A nanobody against a plasmid stabilization system protein, one trial at a time

The surface covered here belongs to a bacterial protein annotated as a plasmid stabilization system, from Pseudomonadota. It is built mostly from helices, with one strand contributing an edge. Greasy side chains form its middle, and charged ones, both positive and negative, are scattered among and around them. A binder therefore has two jobs: to cover the greasy part with well-fitting side chains, and to give the charged groups suitable partners.

The target chain is: MPQVKISPRARTDLIRLYTFLAEKDERVAIKAIDTIEAAFIPLTHLPMIGRVVEESLRELAIDFGRSGYFALYDFDQDIDTVVILAIRHQRENDYK

The binder is a nanobody, a single antibody domain that makes contact largely through three loops, CDR1, CDR2 and CDR3. Its starting sequence is: QVQLAESGGGLVQAGGSLRLSCAASGRTFEIFIMGWFRQAPGKERDFVAGIPWDDGTAYYADSVKGRFTITRDNYKNTLYLQMDSLKPEDTAVYYCKGFVIDEDTGALASVWGQGTLVTVSS

Predicted starting complex, target first:
Amino acid sequence: MPQVKISPRARTDLIRLYTFLAEKDERVAIKAIDTIEAAFIPLTHLPMIGRVVEESLRELAIDFGRSGYFALYDFDQDIDTVVILAIRHQRENDYK
Amino acid sequence: QVQLAESGGGLVQAGGSLRLSCAASGRTFEIFIMGWFRQAPGKERDFVAGIPWDDGTAYYADSVKGRFTITRDNYKNTLYLQMDSLKPEDTAVYYCKGFVIDEDTGALASVWGQGTLVTVSS
Repeated sequence: MPQVKISPRARTDLIRLYTFLAEKDERVAIKAIDTIEAAFIPLTHLPMIGRVVEESLRELAIDFGRSGYFALYDFDQDIDTVVILAIRHQRENDYK
Repeated sequence: QVQLAESGGGLVQAGGSLRLSCAASGRTFEIFIMGWFRQAPGKERDFVAGIPWDDGTAYYADSVKGRFTITRDNYKNTLYLQMDSLKPEDTAVYYCKGFVIDEDTGALASVWGQGTLVTVSS
């Protein structure tokens, strides 16, 4: 089964997203991180469910309340590995 | 795999204090967020306090602000909750929760401790 790894950039994104919500409502912040974690579980057996962005890059949409998040990831079929490269709120500018 | 173990619960009179500990152990992991939750009988588990492991800015539920203090010891991988001015409504099982990265696999995981009971008598 594919492994799902979190890149250093995605770790930083998780803290940023948590901190933004926690300043407003700590319960929502924890729930958001739980939701994002749960959204990665399907990638352990269906790594191609995210929409193709370009080449090997895919984007997973993650619903949360009235909006949600996007996770940019790469799936390397040769080593059966998904790497989460970046995470953003759907209303943020691009990852780049 | 990471395990969390809470300790420090017990029986205390209203107005008293307790200090809870949550020790994180396991092979190679990085903590990035930890927090305390509590569950009173017949109620859902509720947020108490949380802290990102990098900058240390603490967040508290309104019901405990000014009475509870969350801190961490990065050397011991241990989270603390200092509970002062305890009230009977603080009676609950207190749980530690952590978000970690397994350094061997790179996987994101969340982990709950087993809980420690705090009873505040009037």

Residues are numbered sequentially along each chain, not by an antibody scheme. The structures and the outcomes alike come from computation; nothing described here has been checked at the bench.

In the starting model, CDR3 does much of the work. F99 lies against the target's I30, I33 and D34, while I101 and L108 cover its I6, with L108 also reaching E37 and F40. K97 forms a salt bridge with the target's D34, S110 hydrogen-bonds to E37, and the backbone of G106 pairs with that of I6. In CDR2, Y59 spans the target's Y18, A22, E23 and E26. In CDR1, E30 pairs with R11, F32 covers L14 and I15, and I33 meets Y18. From the framework, D46 forms a salt bridge with R27, and F37 and F47 add greasy contact around I30.

Each trial below altered the incumbent, the best design so far, and a substitution was carried forward only if the new design scored above it.

Trial 1 combined I101L + L108K in CDR3, and the design scored far below the incumbent. Before the change, I101 touched the target's I6 and R11, and L108 sat on I6, E37 and F40. The model could not place the variant reliably, so its new contacts cannot be read. A likely problem is K108, which puts a charge where a greasy side chain had covered I6 and F40. The pair was tested together, so I101L may also have contributed. The incumbent stayed as it was.

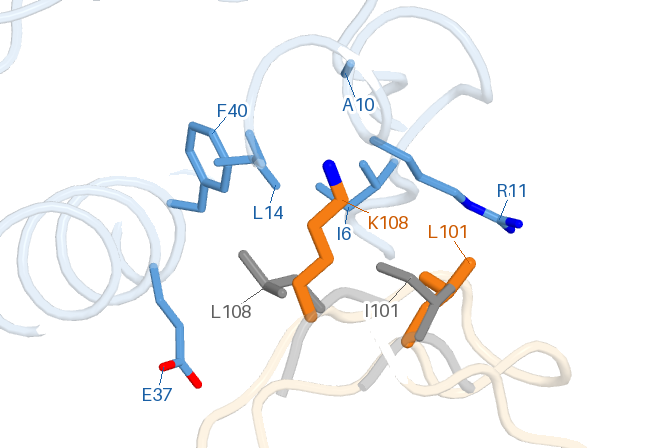
Close-up of I101L + L108K laid onto the earlier design's pose, with the old side chains gray, the new ones orange and the target's I6, A10, R11, L14, E37 and F40 blue. Here and below, any dashes link polar atoms that lie close in one sampled model; the text counts only contacts that most of the models share.

Trial 2 paired E30R in CDR1 with Y59V in CDR2. Far below the incumbent was the verdict. E30 had formed a salt bridge with the target's R11, and Y59 had covered Y18, A22, E23 and E26. Again no trustworthy placement emerged. The plainest inference concerns charge: R30 would face R11 with like against like. Valine is also much smaller than tyrosine, and the trial cannot divide the blame. Neither substitution was kept.

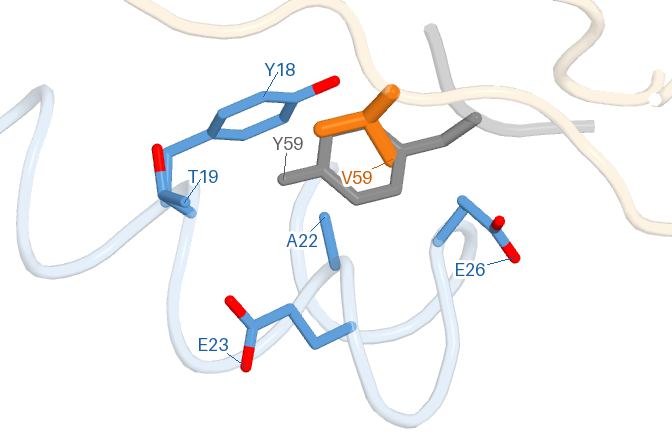
Close-up of Y59V, with the target's Y18, T19, A22, E23 and E26 drawn.

Trial 3 made a single substitution, G106T in CDR3, and scored below the incumbent. The backbone pairing with the target's I6 survived, and T106 gained contact with K5. Elsewhere, F47 lost its contact with R27, Y59 lost E26, and the hydrogen bond from the backbone of Y60 to E26 disappeared. Glycine has no side chain, so the added bulk may have disturbed a close approach, though the contacts do not prove it. G106 remained.

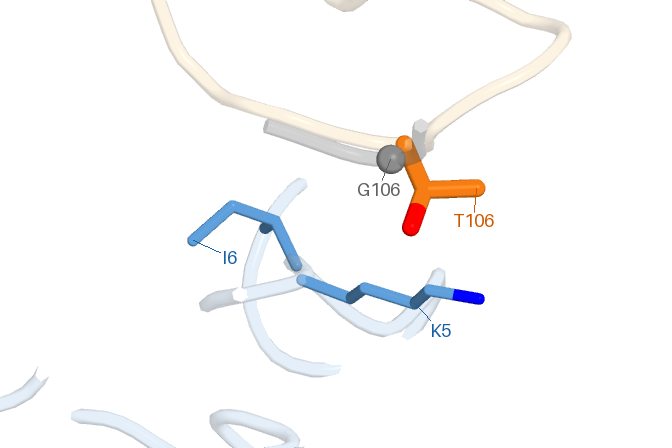
Close-up of G106T, with the target's K5 and I6 drawn.

Trial 4 tested S110Q, also in CDR3. It scored far below the incumbent. S110 had hydrogen-bonded to the target's E37 through both its backbone and its side chain, whereas Q110 gave no pose that could be relied on. Glutamine is polar too, so polarity alone does not explain the drop; its greater length may be what this spot could not accommodate. The serine was retained.

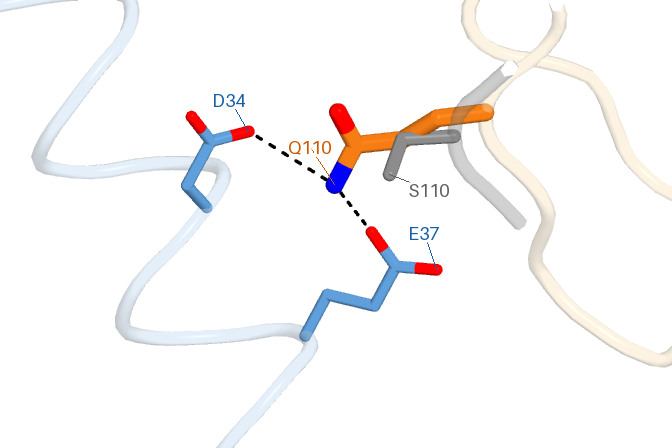
Close-up of S110Q, with the target's D34 and E37 drawn.

Trial 5 replaced an aromatic residue in CDR3 with a small greasy one, F99V, and landed far below the incumbent. F99 had rested on the target's I30, I33 and D34. With V99, the predicted arrangement was no longer dependable. Valine is still greasy but considerably smaller, so it probably left part of this patch uncovered. F99 stayed in place.

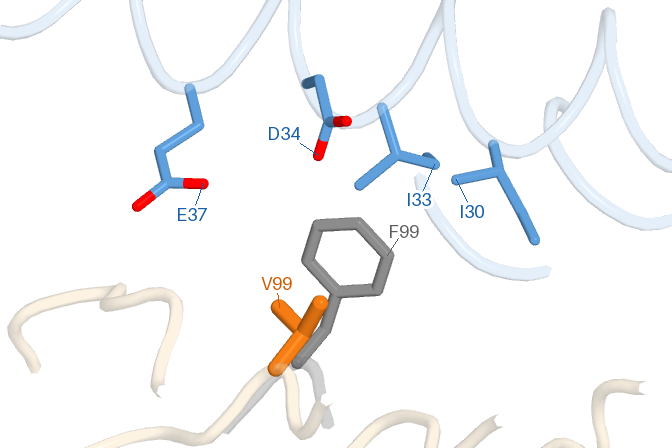
Close-up of F99V, with the target's I30, I33, D34 and E37 drawn.

Trial 6 brought together Y59W in CDR2 and G106L in CDR3; the result was far below the incumbent. Y59 had spanned the target's Y18, A22, E23 and E26, while G106 had offered only its backbone to I6. The model lost confidence in where the variant sits. Both new side chains are larger than the old ones, so crowding is a reasonable suspicion, but the trial cannot say at which position. The incumbent was unchanged.

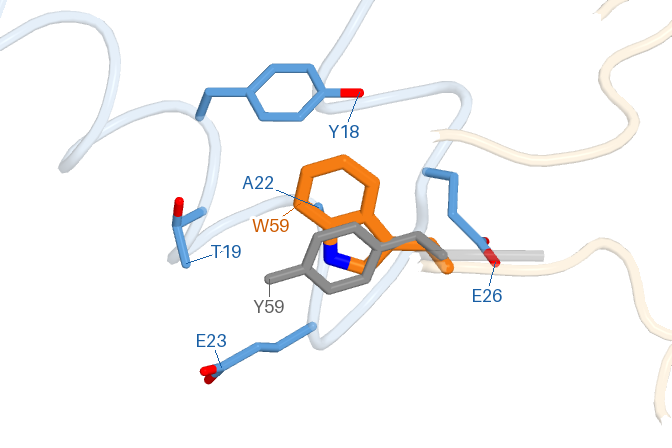
Close-up of Y59W, with the target's Y18, T19, A22, E23 and E26 drawn.

Trial 7 returned to position 99 with F99Y, which scored above the incumbent. Y99 kept its contact with the target's I33 and D34 and added a hydrogen bond to D34, although contact with I30 was lost, as was that between F47 and R27. Tyrosine keeps the aromatic ring and adds a polar hydroxyl, which probably suits a patch where greasy residues adjoin an acid. F99Y was carried forward.

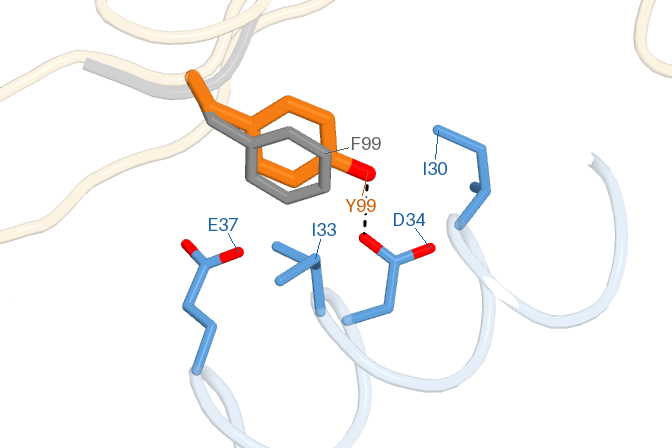
Close-up of F99Y, with the target's I30, I33, D34 and E37 drawn.

Trial 8 joined G106D + L108F in CDR3, and the score was about level with the incumbent's. D106 kept the backbone pairing with the target's I6, touched K5 and formed a salt bridge with R11. F108 held I6, E37 and F40 and added L14. In exchange, E30 lost its packing against R11. Gains on paper did not become a predicted improvement; perhaps the new charge pair was offset by a cost the contacts do not show. Neither substitution was adopted.

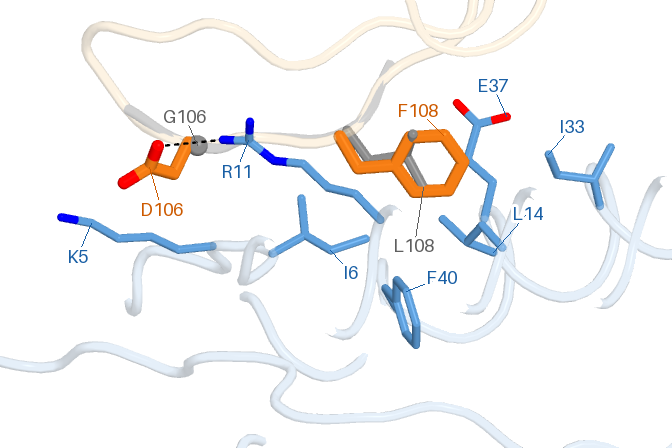
Close-up of G106D + L108F, with the target's K5, I6, R11, L14, I33, E37 and F40 drawn.

Trial 9 put G50A in CDR2 alongside S110N in CDR3 and fell far below the incumbent. G50 had only grazed the target's Y18, while S110 held E37 with two hydrogen bonds. No reliable pose came back for the variant. Asparagine is polar but bulkier than serine, so size may again have mattered at position 110. Even so, the added methyl group of A50 cannot be cleared of blame. Both original residues stayed.

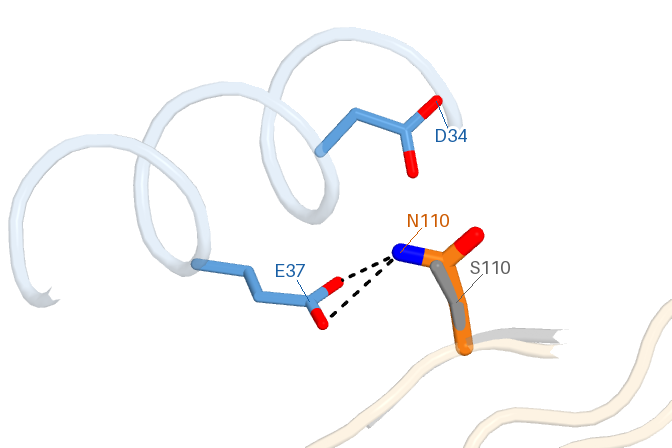
Close-up of S110N, with the target's D34 and E37 drawn.

Trial 10 tested Y59I alone, and it too scored far below the incumbent. Here the contacts could be read: of the target's Y18, A22, E23 and E26, I59 kept only A22. F47 also lost I30, and the backbone hydrogen bond from Y60 to E26 was gone. Isoleucine is smaller than tyrosine and lacks its ring and hydroxyl, so it probably could not span the same stretch of helix. Y59 was kept.

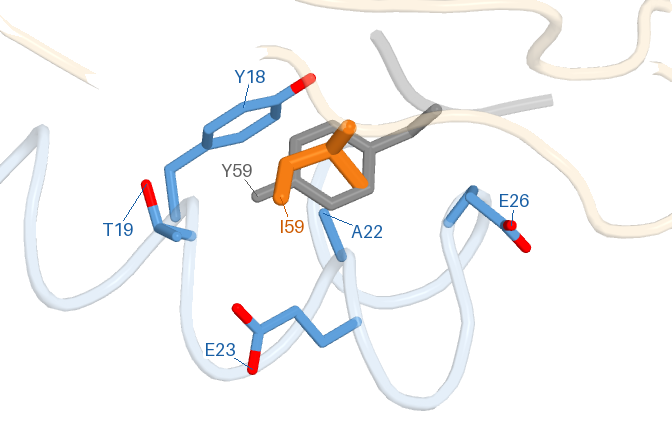
Close-up of Y59I, with the target's Y18, T19, A22, E23 and E26 drawn.

Trial 11 changed four residues at once, P52V + D54S + Y59R in CDR2 and T105S in CDR3, and scored above the incumbent. V52 still met the target's Y18, and S105 sat only lightly near Q3 and K5. S54 gave up D54's salt bridge with R11, but E103 took up a salt bridge with that same arginine. R59 kept only A22, and E30, F47 and Y60 each lost a contact. The contact list does not explain the gain, and the four effects cannot be separated. All four substitutions were carried forward.

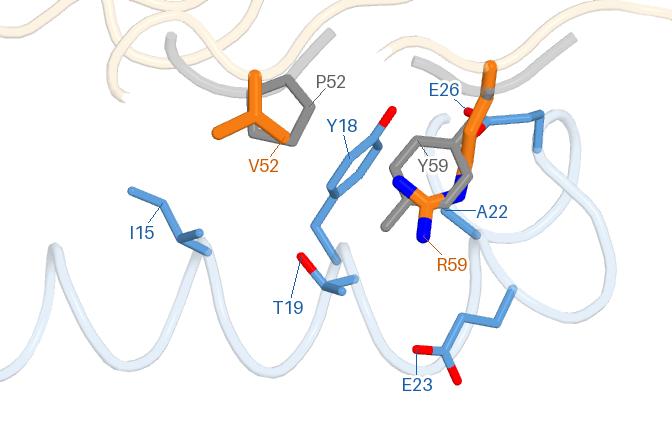
Close-up of P52V + Y59R, with the target's I15, Y18, T19, A22, E23 and E26 drawn.

Trial 12 put the tyrosine back with R59Y and added I101V in CDR3. This pair scored above the new incumbent. Y59 regained the target's Y18, E23 and E26 while keeping A22. V101 stayed on R11 but lost I6, and L108 gained F40. The restored aromatic contact is a plausible source of the gain, but I101V came with it, so the credit must be shared. Both became part of the incumbent.

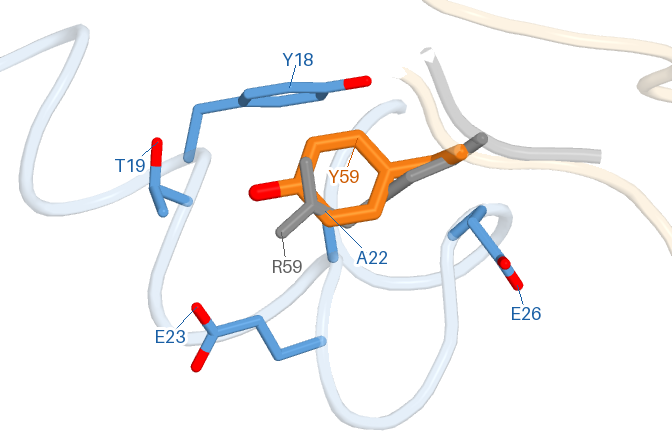
Close-up of R59Y, with the target's Y18, T19, A22, E23 and E26 drawn.

Trial 13 combined F32L in CDR1 with L108F in CDR3, and again the design scored above the incumbent. L32 held the target's R11 and added I15. F108 kept I6, L14, E37 and F40 and added I33, while Y99 regained I30. A larger ring at position 108 may cover more of the greasy surface, but this trial alone cannot tell whether that, the leucine at 32 or the combination was responsible. Both substitutions were kept.

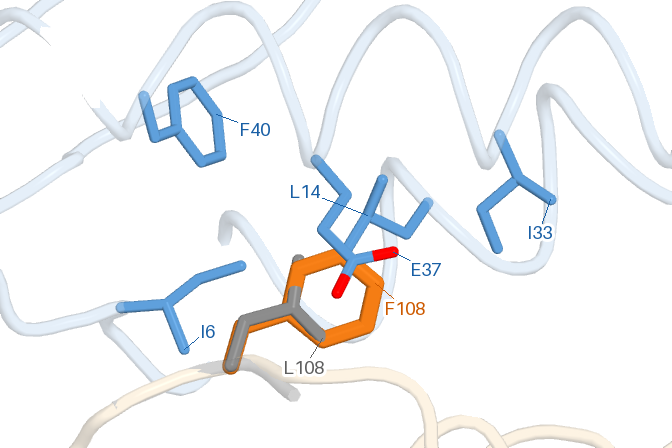
Close-up of L108F, with the target's I6, L14, I33, E37 and F40 drawn.

Trial 14 made four changes, I33T + Y59L + F108L + S110T, and scored far below the incumbent. T33 still met the target's Y18, and T110 retained both hydrogen bonds to E37. L59, however, lost E23 and E26, and L108 lost L14, I33 and F40. Contacts also thinned at Y99, which lost I30, and at V101, which lost I6. Reduced coverage by smaller side chains is the likeliest reading, without singling out one substitution. None was retained.

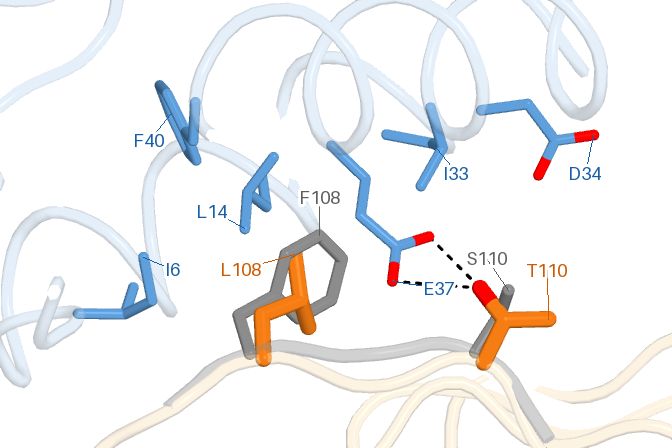
Close-up of F108L + S110T, with the target's I6, L14, I33, D34, E37 and F40 drawn.

Trial 15 also changed four residues, L32Y + I33S in CDR1 and K97D + S110P in CDR3. It ended far below the incumbent. L32 had covered the target's R11 and I15, I33 had met Y18, K97 had formed a salt bridge with D34, and S110 had bonded to E37. The variant could not be positioned with any certainty. Reversing the charge at 97 sets acid against acid at D34, a probable contributor, though three other changes accompanied it. The incumbent stood.

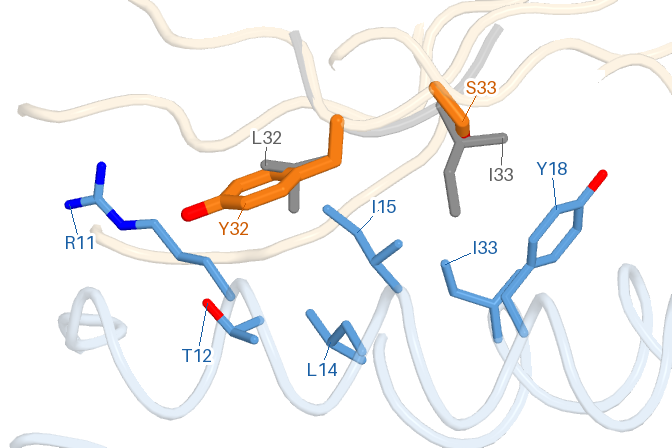
Close-up of L32Y + I33S laid onto the earlier design's pose, with the target's R11, T12, L14, I15, Y18 and I33 drawn.

Trial 16 isolated F108L, and there was little to choose between it and the incumbent. L108 held the target's I6, L14 and E37 but lost I33 and F40, and V101 lost I6. Leucine and phenylalanine are both sizeable and greasy, which may be why the predicted cost was negligible despite the lost contacts. It also means that the gain in trial 13 should not be credited to F108 alone. F108 stayed.

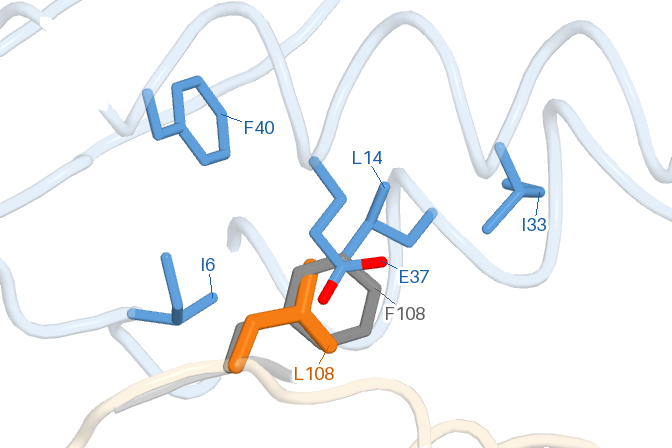
Close-up of F108L, with the target's I6, L14, I33, E37 and F40 drawn.

Trial 17 joined G106D + F108V, and the design scored below the incumbent. D106 again touched the target's K5 and formed a salt bridge with R11, with the backbone pairing to I6 intact, and the backbone of S105 gained a hydrogen bond to K5. V108, though, kept only I6, losing L14, I33, E37 and F40. Valine is probably too small to cover this patch, and the extra polar contacts did not make up the difference. The two effects remain entangled, and neither substitution was adopted.

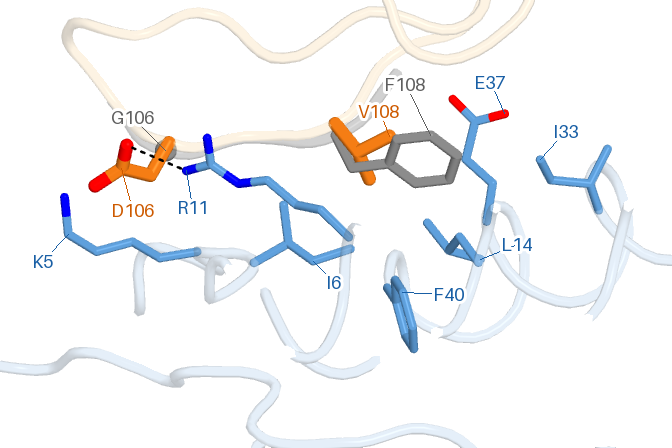
Close-up of G106D + F108V, with the target's K5, I6, R11, L14, I33, E37 and F40 drawn.

The best design overall was therefore the one reached in trial 13. It differs from the start by F32L, P52V, D54S, F99Y, I101V, T105S and L108F, and it scored far above the starting design, with a confidently predicted interface. Its sequence is: QVQLAESGGGLVQAGGSLRLSCAASGRTFEILIMGWFRQAPGKERDFVAGIVWSDGTAYYADSVKGRFTITRDNYKNTLYLQMDSLKPEDTAVYYCKGYVVDEDSGAFASVWGQGTLVTVSS

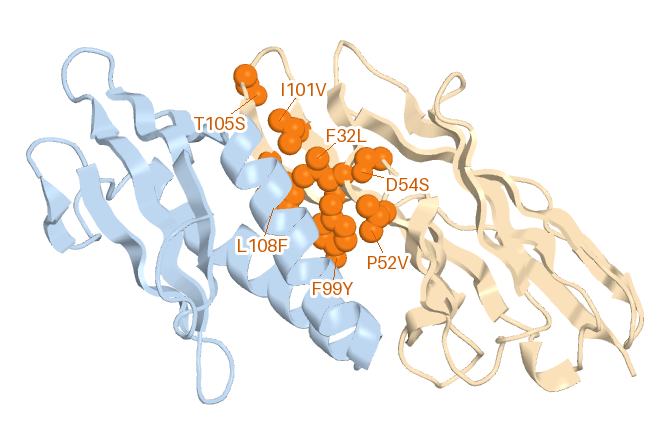
The whole final complex, with the target pale blue, the binder pale orange and the side chains that differ from the start shown as orange spheres.

What this target wants from a binder, as far as the predictions favor anything, is a broad greasy contact with a few well-placed polar partners. The clearest lesson is at position 99, which faces the target's I30, I33 and D34: an aromatic ring is favored, tyrosine over phenylalanine, and valine is too small.

Position 108 needs a large greasy side chain over the target's I6, L14 and E37. Leucine and phenylalanine were nearly interchangeable; valine and lysine appeared only in losing combinations and are best avoided. Position 59 favors tyrosine, which spans Y18 to E26. Isoleucine failed there alone, and valine, leucine and tryptophan failed in company. Arginine was tolerated within a winning group, so tyrosine is a preference, not a strict requirement.

Position 110 favors serine beside E37. Glutamine failed by itself, and asparagine, threonine and proline failed alongside other changes. Glycine is the safest choice at 106, where threonine was worse alone and aspartate's salt bridge with R11 brought no predicted gain in either pairing.

Other advice is more tentative. An acid at 30 facing R11, a lysine at 97 facing D34 and isoleucine at 33 against Y18 all look worth keeping, but each was altered only in combination. Leucine at 32 and valine at 101 belong to winning pairs, without proof of their separate value. F37, D46 and F47 touch the target but were never varied, so their importance is untested even in the model. Above all, avoid like charges facing each other, undersized side chains over the greasy patch, and the assumption that one more contact must mean a better binder.